# Substitutions in a nanobody designed against a Thioalkalivibrio DUF3293 protein

The target is a DUF3293 domain-containing protein from Thioalkalivibrio. Its site combines several largely hydrophobic strand residues with surrounding loops and a helical segment near the C-terminus.

Target sequence: MYAAAHYRVQLPPGPTGSLHTAATTLDLRIGEPHAELARQLSARGHARITLITAHNPFSRPSGATENARRQEQLRATITSAGRPAWPATSGDPDGEWPEEPGFGIPDLPPAIRDHWLEKFEQNAVVECEPPRAPELVWHPRLRSGPGP

Starting nanobody (VHH): QVQLQESGGGLVQPGSSLRLSCAASGFTFSKYPMHWVRQAPGKGPEWVSIIAINGNFANYATSVKGRFSISRDNPSKTLYLQMNSLRPEDSAVYYCARVRESEAGMSLYYVPFYYRGQGTQVTVSS

Folding the sequences together gives this model.
């Protein structure tokens, strides 16, 4: 059996104090509901998380320097919109492919998510709104094609 | 289980056209974007094209844009690649593909993590 990809996200300490919201790292998998993610998001006042990268636009390989440049542009876009950009990675537990960096963004509105998928030319994001399991959310043009 | 079967490859001269087909079964075809990927001897896999679920939007690798056209027919669960103005560098085994979302990284770049068939050989030779 192939091991599922890990989507690791680092959550900062929550605003309610150290008793139940210390900084933590969570591992997510598509299709697997995640009760601890639900608790950690809720404790920080959040209902949803979106994981996004700017690497390899539309699955075209880019060199390390270009990917780093694109990732910094993404980080700056997130923070300029007044949103946290939590460090995230995707990885293969067997090491068959290199880790890809990204960001976890709590409560990203779907309209902004779709705009950033277009801006950064990404085929999909990983999104989780507990109790539903993490899932891929495709670029808007891939889901339904061009709008009217 | 996901099954994909490619056909329509062959040996052709530069400048020729070929139309590849892919029969899909074992999943709800109309719920997934579909891809073509290719692999030339001694090279890693190369993404070629993606098509939206309803077939109304497609994107292409820069090396094939303007020459290749991806299409789909959801009722018959069939994916197509029309390849025009073929060049020797287009020689490869061509695979139709669907993402293995549980095994893919965030960028969906690492092509070995797609479901794919056995492939169809395209050889462009003068």
């Amino acid at each position: 059996m192939y091991a599922a990809a890990h989507y690791r996200v680092q959550l900062p300490p929550g605003p309610t104090g150290s008793l139940h919201t210390a900084a933590t790292t969570l591992d997510l998998r598509i299709g697997e509901p995640h009760a601890e993610l639900a608790r950690q998001l809720s404790a920080r006042g959040h209902a949803r998380i979106t994981l996004i990268t700017a690497h390899n636009p539309f699955s075209r390989p880019s060199g390390a320097t270009e990917n780093a440049r694109r990732q910094e542009q993404l980080r700056a876009t997130i923070t300029s919109a007044g949103r946290p950009a939590w460090p995230a990675t995707s990885g293969d537990p067997d090491g068959e492919w290199p880790e890809e960096p990204g960001f976890g963004i709590p409560d990203l509105p779907p309209a902004i998510r779709d705009h950033w998928l277009e801006k950064f030319e990404q085929n999909a994001v990983v999104e989780c709104e507990p109790p539903r399991a993490p899932e891929l959310v495709w670029h808007p043009r891939l889901r339904s094609g061009p709008g009217p | 289980q996901v099954q994909l079967q490619e056909s329509g490859g062959g040996l052709v001269q530069p400048g020729s056209s070929l139309r590849l087909s892919c029969a899909a079964s074992g999943f709800t075809f109309s719920k997934y974007p579909m891809h073509w990927v290719r692999q030339a001897p001694g090279k890693g896999p190369e993404w070629v094209s993606i098509i939206a679920i309803n077939g109304n939007f497609a994107n292409y690798a820069t090396s094939v844009k303007g020459r290749f056209s991806i299409s789909r027919d959801n009722p018959s669960k069939t994916l197509y690649l029309q390849m025009n103005s073929l060049r020797p560098e287009d020689s490869a085994v061509y695979y139709c593909a669907r993402v293995r979302e549980s095994e893919a990284g965030m960028s969906l770049y690492y092509v070995p993590f797609y479901y794919r068939g056995q492939g169809t050989q395209v050889t462009v030779s003068s």

Residues are numbered sequentially along each chain, not by an antibody scheme, and all substitutions are in the binder. Every structure and change in binding is a computed prediction, unconfirmed by measurement.

## CDR2 and the CDR3 flank

Trial 1 applies A52E/I53Y to the starting design. In CDR2, A52 rests against target L142, while I53 shares a backbone hydrogen bond with that leucine and touches target R143. With this pair included, the binder is predicted to fall far short of the starting design. No reliable pose emerges. Crowding near target L142 is plausible, but neither substitution can be singled out.

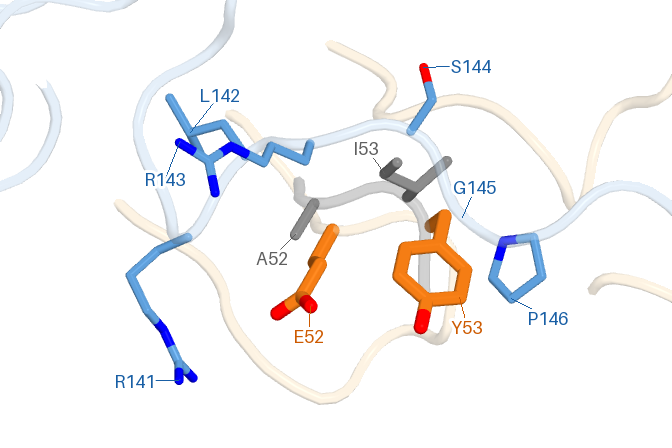
A52E/I53Y near target R141 to P146, with old side chains gray, new ones orange and target residues blue. Dashes in these pictures mark polar contacts in a single prediction; some don't hold up in repeat predictions, and the text doesn't count them.

Trial 2 combines I53V, beside target L142 and R143, with Y109A in CDR3, where the tyrosine contacts target N56, S59 and P61. The model suggests that the pair likely enhances binding, and it becomes the current lead. Both smaller residues keep their partners, V53 adds target S144, and binder S107 and Y110 gain hydrogen bonds to target N56. Less bulk may let CDR3 settle closer, although the two effects are not separated.

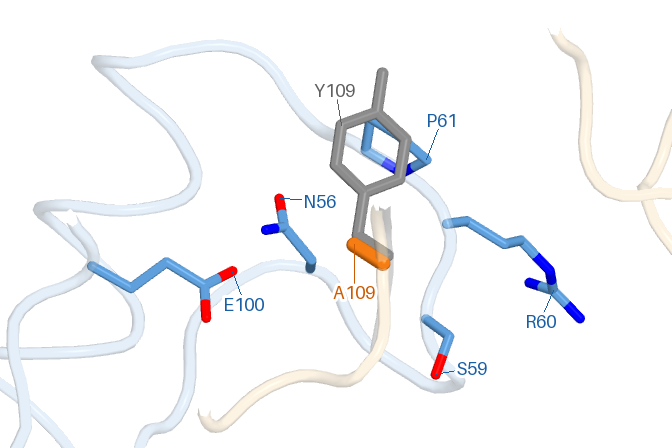
Y109A with target N56, S59, R60, P61 and E100.

Trial 3 tests F57Y on a CDR2 ring lying against target R141 and L142. The substitution leaves predicted binding about the same and is not retained. Tyrosine keeps both contacts, suggesting that the ring does the work and the hydroxyl adds little.

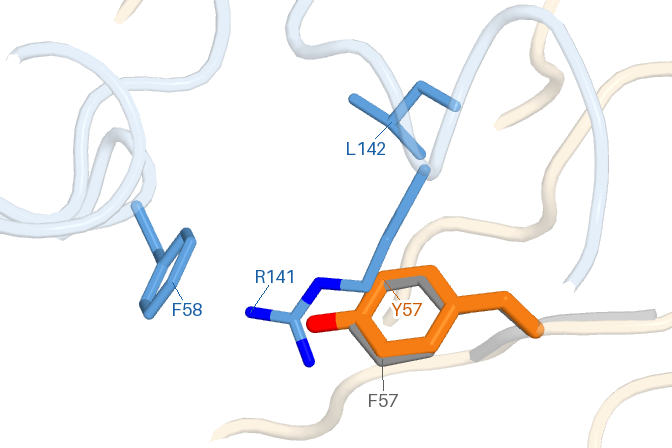
F57Y with target F58, R141 and L142.

## CDR3 over the strands and adjoining loops

Trial 4 introduces Y110R, replacing a tyrosine that hydrogen-bonds to target N56 and contacts target W97, P98 and E100. With arginine here, the binder is expected to outbind the current lead, which it replaces. R110 lies against target D92 and W97, and the backbone hydrogen bond to target Y7 shifts from binder A104 to E101. A positive side chain probably suits this acidic and aromatic patch.

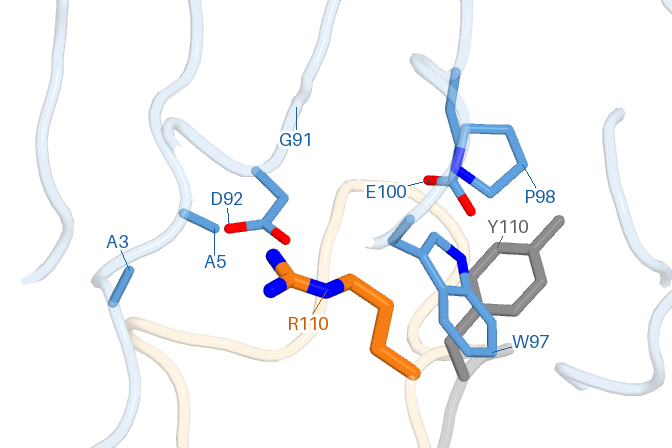
Y110R with target D92, W97, P98 and E100.

Trial 5 makes M106L/P112A. Binder M106 reaches among target L51, I52, T53, A88 to S90 and G102, while binder P112 touches target W97. According to the model, the pair likely strengthens binding, and both are carried forward. L106 keeps the backbone hydrogen bonds to target S90 and E100 and fits against target Y7, L51, T53, S90 and V126. A112 has no lasting contact, and R110 leaves target D92 and W97. Branched leucine may fit the hydrophobic pocket better, but removing proline could also help the loop adjust.

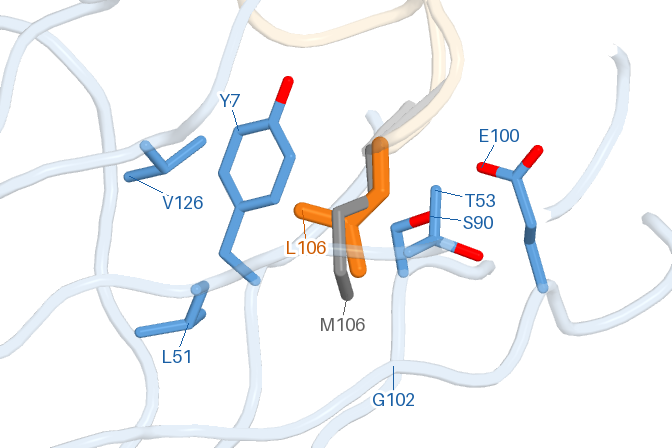
M106L among target Y7, L51, T53, S90 and V126.

## CDR1 and CDR2 at the C-terminal region

Trial 6 places A52R at the alanine facing target L142. This makes the modelled binding far worse, and the current lead stands. The complex has no dependable pose. Since both glutamate and arginine accompany large losses, the position probably lacks room for a long, charged side chain.

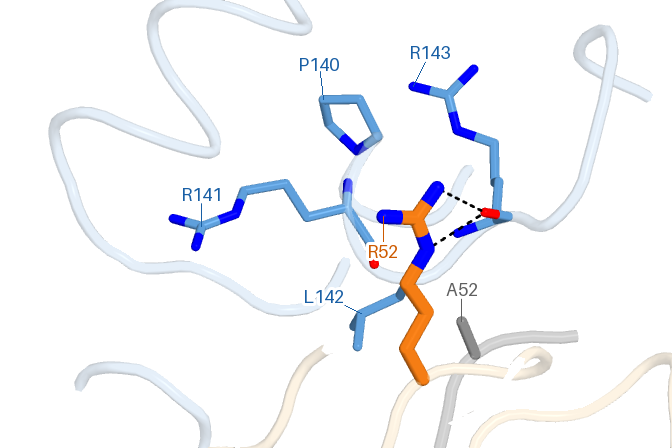
A52R with target P140 to R143.

Trial 7 pairs V53A/N59G. Binder V53 bonds to the backbone of target L142 and contacts target R143, whereas binder N59 only grazes target F58 and R60. Carrying both, the binder is expected to underperform the current lead by a wide margin, and the pair is dropped. A53 keeps the backbone bond but trades target R143 for S144, and G59 makes no stable contact. Reduced packing or a more flexible backbone at glycine could be responsible.

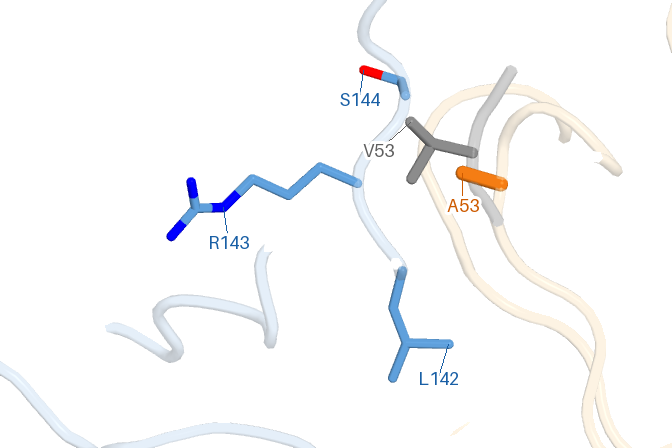
V53A with target L142, R143 and S144.

Trial 8 tests P33A in CDR1, where proline sits against target W138. The model indicates that this likely diminishes binding greatly, so proline stays. Alanine still touches target W138, and the contacts do not explain the loss. Proline's rigid ring may hold CDR1 in a useful shape.

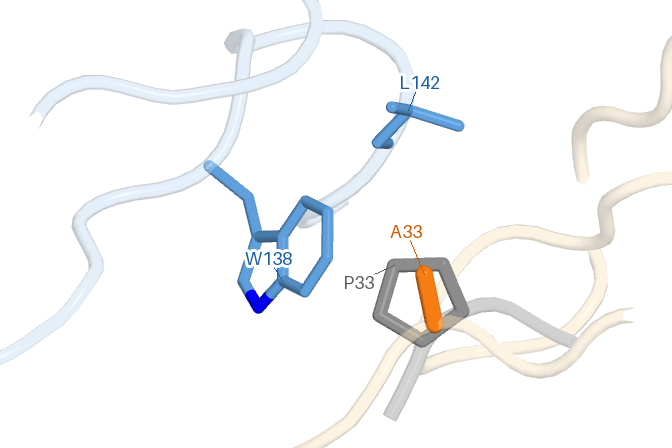
P33A with target W138 and L142.

## CDR3 along the polar loops

Trial 9 makes E103V/A109S. Binder E103 has no persistent partner, and binder A109 contacts target N56 and S59. The variant is predicted to bind much like the current lead and is not kept. V103 brushes target Y2 to A5 and W97, while S109 adds a hydrogen bond to target N56. That bond may merely repay the cost of displacing water.

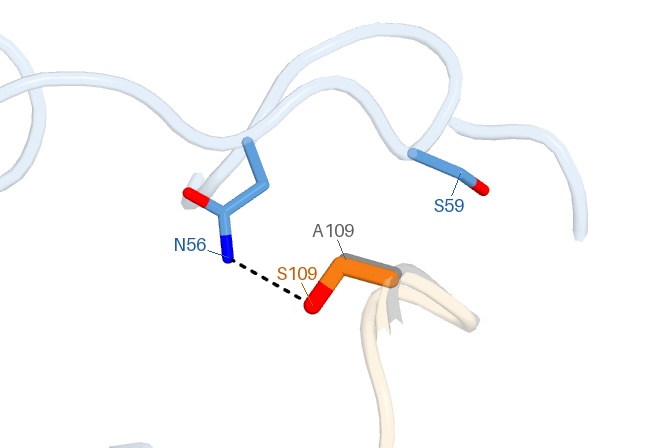
A109S with target N56 and S59.

Trial 10 introduces S107Q. The serine side chain hydrogen-bonds to target N56 and E100, and its backbone to target S59 and E100. With glutamine present, the binder is predicted to trail the current lead badly, so serine remains. Q107 rests against target E100 with none of those bonds, and binder E101 loses its contacts with target Y7, I30 and L136. The longer side chain probably cannot fit this compact polar network and displaces the loop.

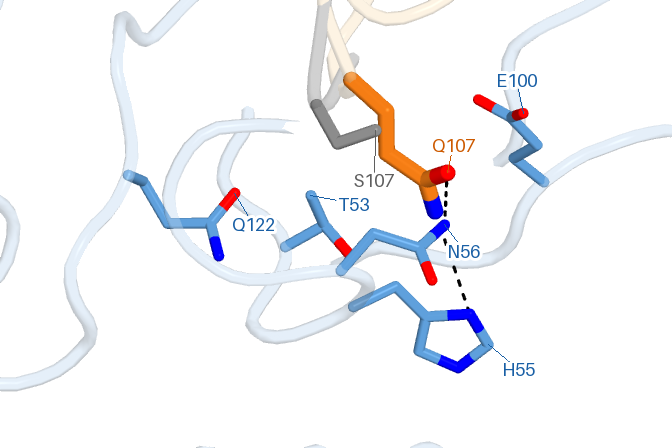
S107Q with target T53, H55, N56, E100 and Q122.

Trial 11 tests G105T at a glycine that only skims target Y7, S90 and E100. By the model's account, the substitution likely improves binding, and it joins the current lead. T105 sits against target S90, binder R110 regains target W97, and the backbone bond to target Y7 returns from binder E101 to A104. Threonine may fill a small gap while restraining the loop.

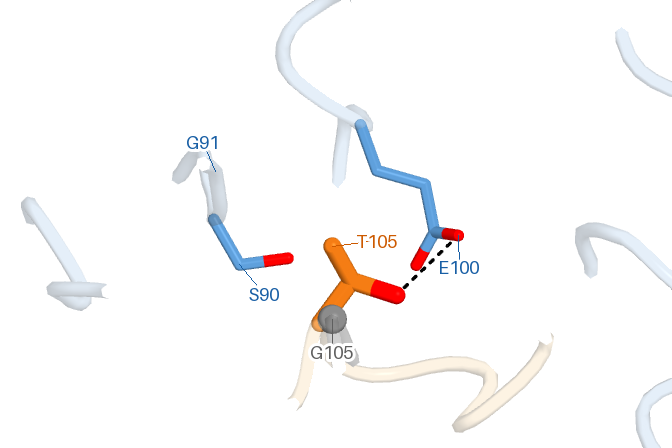
G105T with target S90, G91 and E100.

## The N-terminal segment and the CDR2 edge

Trial 12 combines V53Y/S102T. Binder V53 and S102 form backbone hydrogen bonds with target L142 and A5, respectively, and the valine also touches target R143. The pair makes predicted binding worse and is discarded. T102 preserves its bond, whereas Y53 loses its own despite contacting target L142 to S144. The bulky ring may push the backbones apart, though a contribution from T102 cannot be excluded.

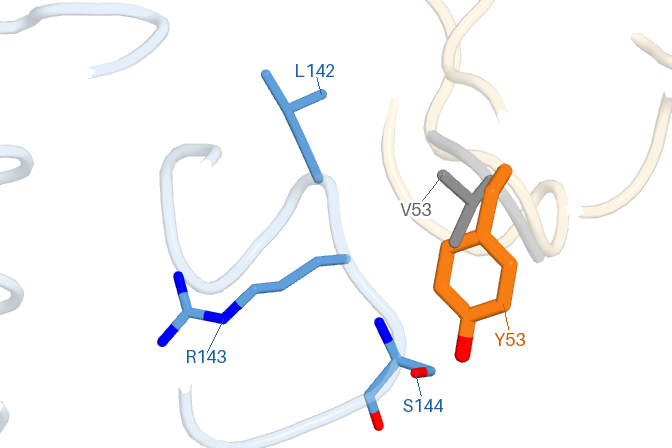
V53Y with target L142, R143 and S144.

Trial 13 makes E103L/F113P. Binder E103 lightly touches target Y2 to A5, and binder F113 lies against target W97. With both included, the binder is expected to track the current lead closely, and neither is adopted. L103 contacts target Y2 and A4, P113 meets target Y2, and binder A109 picks up target W97. The new contacts may simply balance those given up.

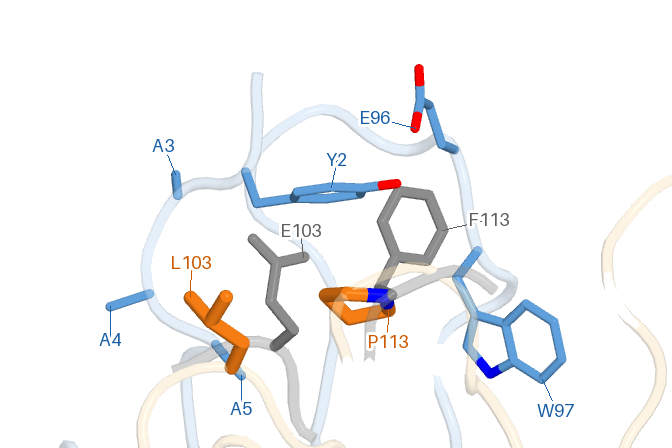
E103L/F113P with target Y2 to A5, E96 and W97.

Trial 14 isolates F113P, again removing the ring beside target W97. The model suggests that it likely has little effect on binding, and the current lead is unchanged. P113 again meets target Y2 while binder A109 reaches target W97. The phenylalanine therefore appears replaceable, and E103L seems to have added little.

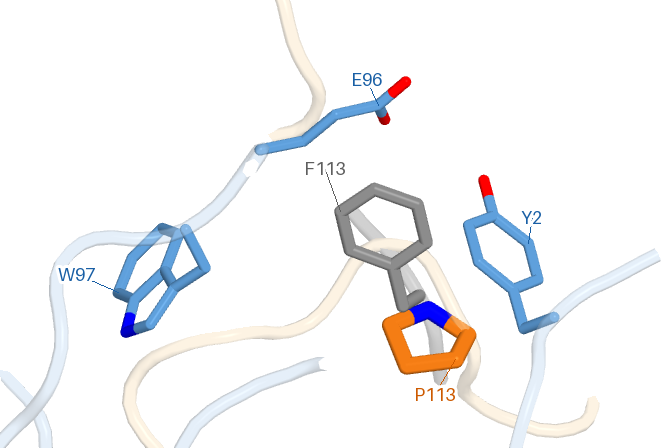
F113P with target Y2, E96 and W97.

Trial 15 joins F57Y, against target R141 and L142, with E103Q, loosely beside target Y2 to A5. Together they make no clear difference to computed binding and are set aside. Y57 keeps the ring contacts, and Q103 hydrogen-bonds to the backbone of target Y2 and A3. These bonds may be too exposed to water to add much.

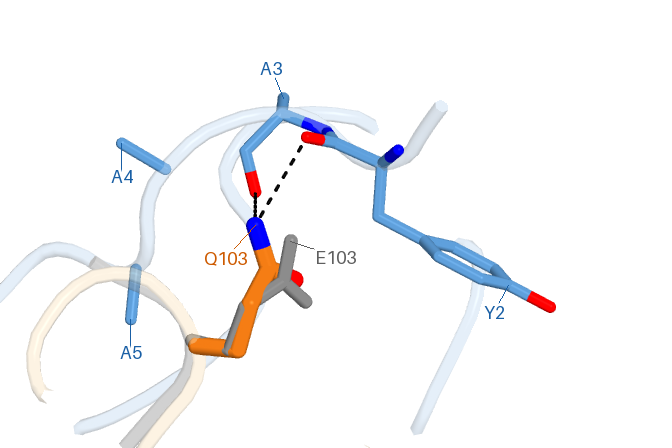
E103Q with target Y2 to A5.

Trial 16 tests S102D at the serine whose backbone bonds to target A5. With aspartate in place, the binder is predicted to roughly match the current lead, which is retained. D102 has no consistent target contact, suggesting that this backbone bond contributes little.

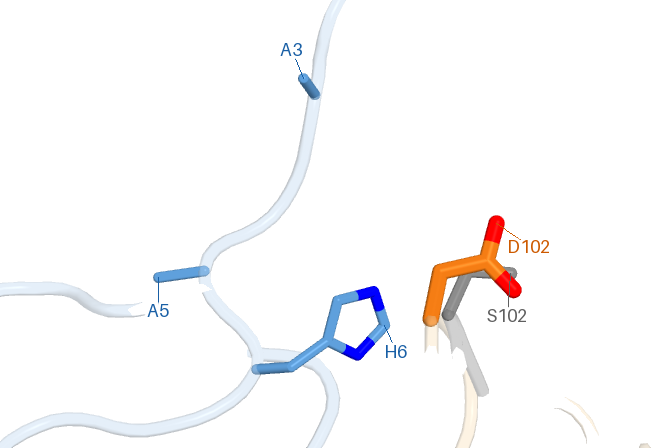
S102D with target A3, A5 and H6.

## The complete interface

The best design comes from trial 11 and carries I53V/G105T/M106L/Y109A/Y110R/P112A. It is predicted to bind far better than the starting design, with a confidently modelled interface in which binder R110 forms a salt bridge to target D92.

Final sequence: QVQLQESGGGLVQPGSSLRLSCAASGFTFSKYPMHWVRQAPGKGPEWVSIIAVNGNFANYATSVKGRFSISRDNPSKTLYLQMNSLRPEDSAVYYCARVRESEATLSLARVAFYYRGQGTQVTVSS

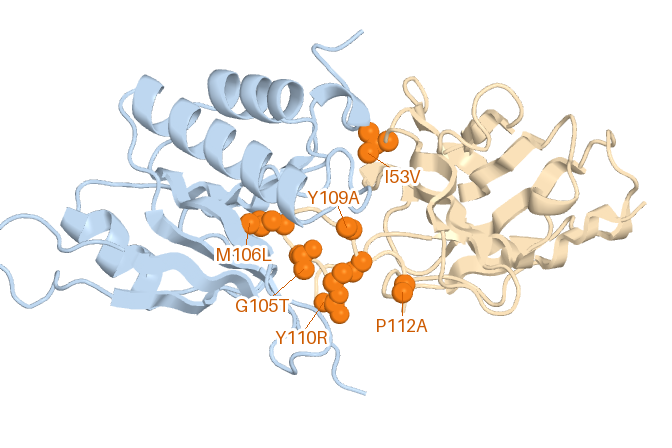
The final complex, with the target pale blue, the binder pale orange and side chains that differ from the start as orange spheres.

The predictions favor a closely fitting CDR3: threonine at 105 against target S90, leucine at 106 in the hydrophobic pocket, serine at 107 between target N56 and E100, and arginine at 110 beside target D92 and W97. Alanine suits binder positions 109 and 112, although these, like L106 and V53, arrive only in paired substitutions. Binder P33, V99 and L108 cover target W138, while a small residue at binder 52, valine at 53 and an aromatic ring at 57 surround target L142.

The predictions disfavor long, charged residues at binder 52, glutamine at 107 and alanine in place of P33. They also disfavor the combinations containing tyrosine at 53, or alanine at 53 with glycine at 59. Extra contacts from binder 103 to the target's N-terminus bring no clear predicted gain.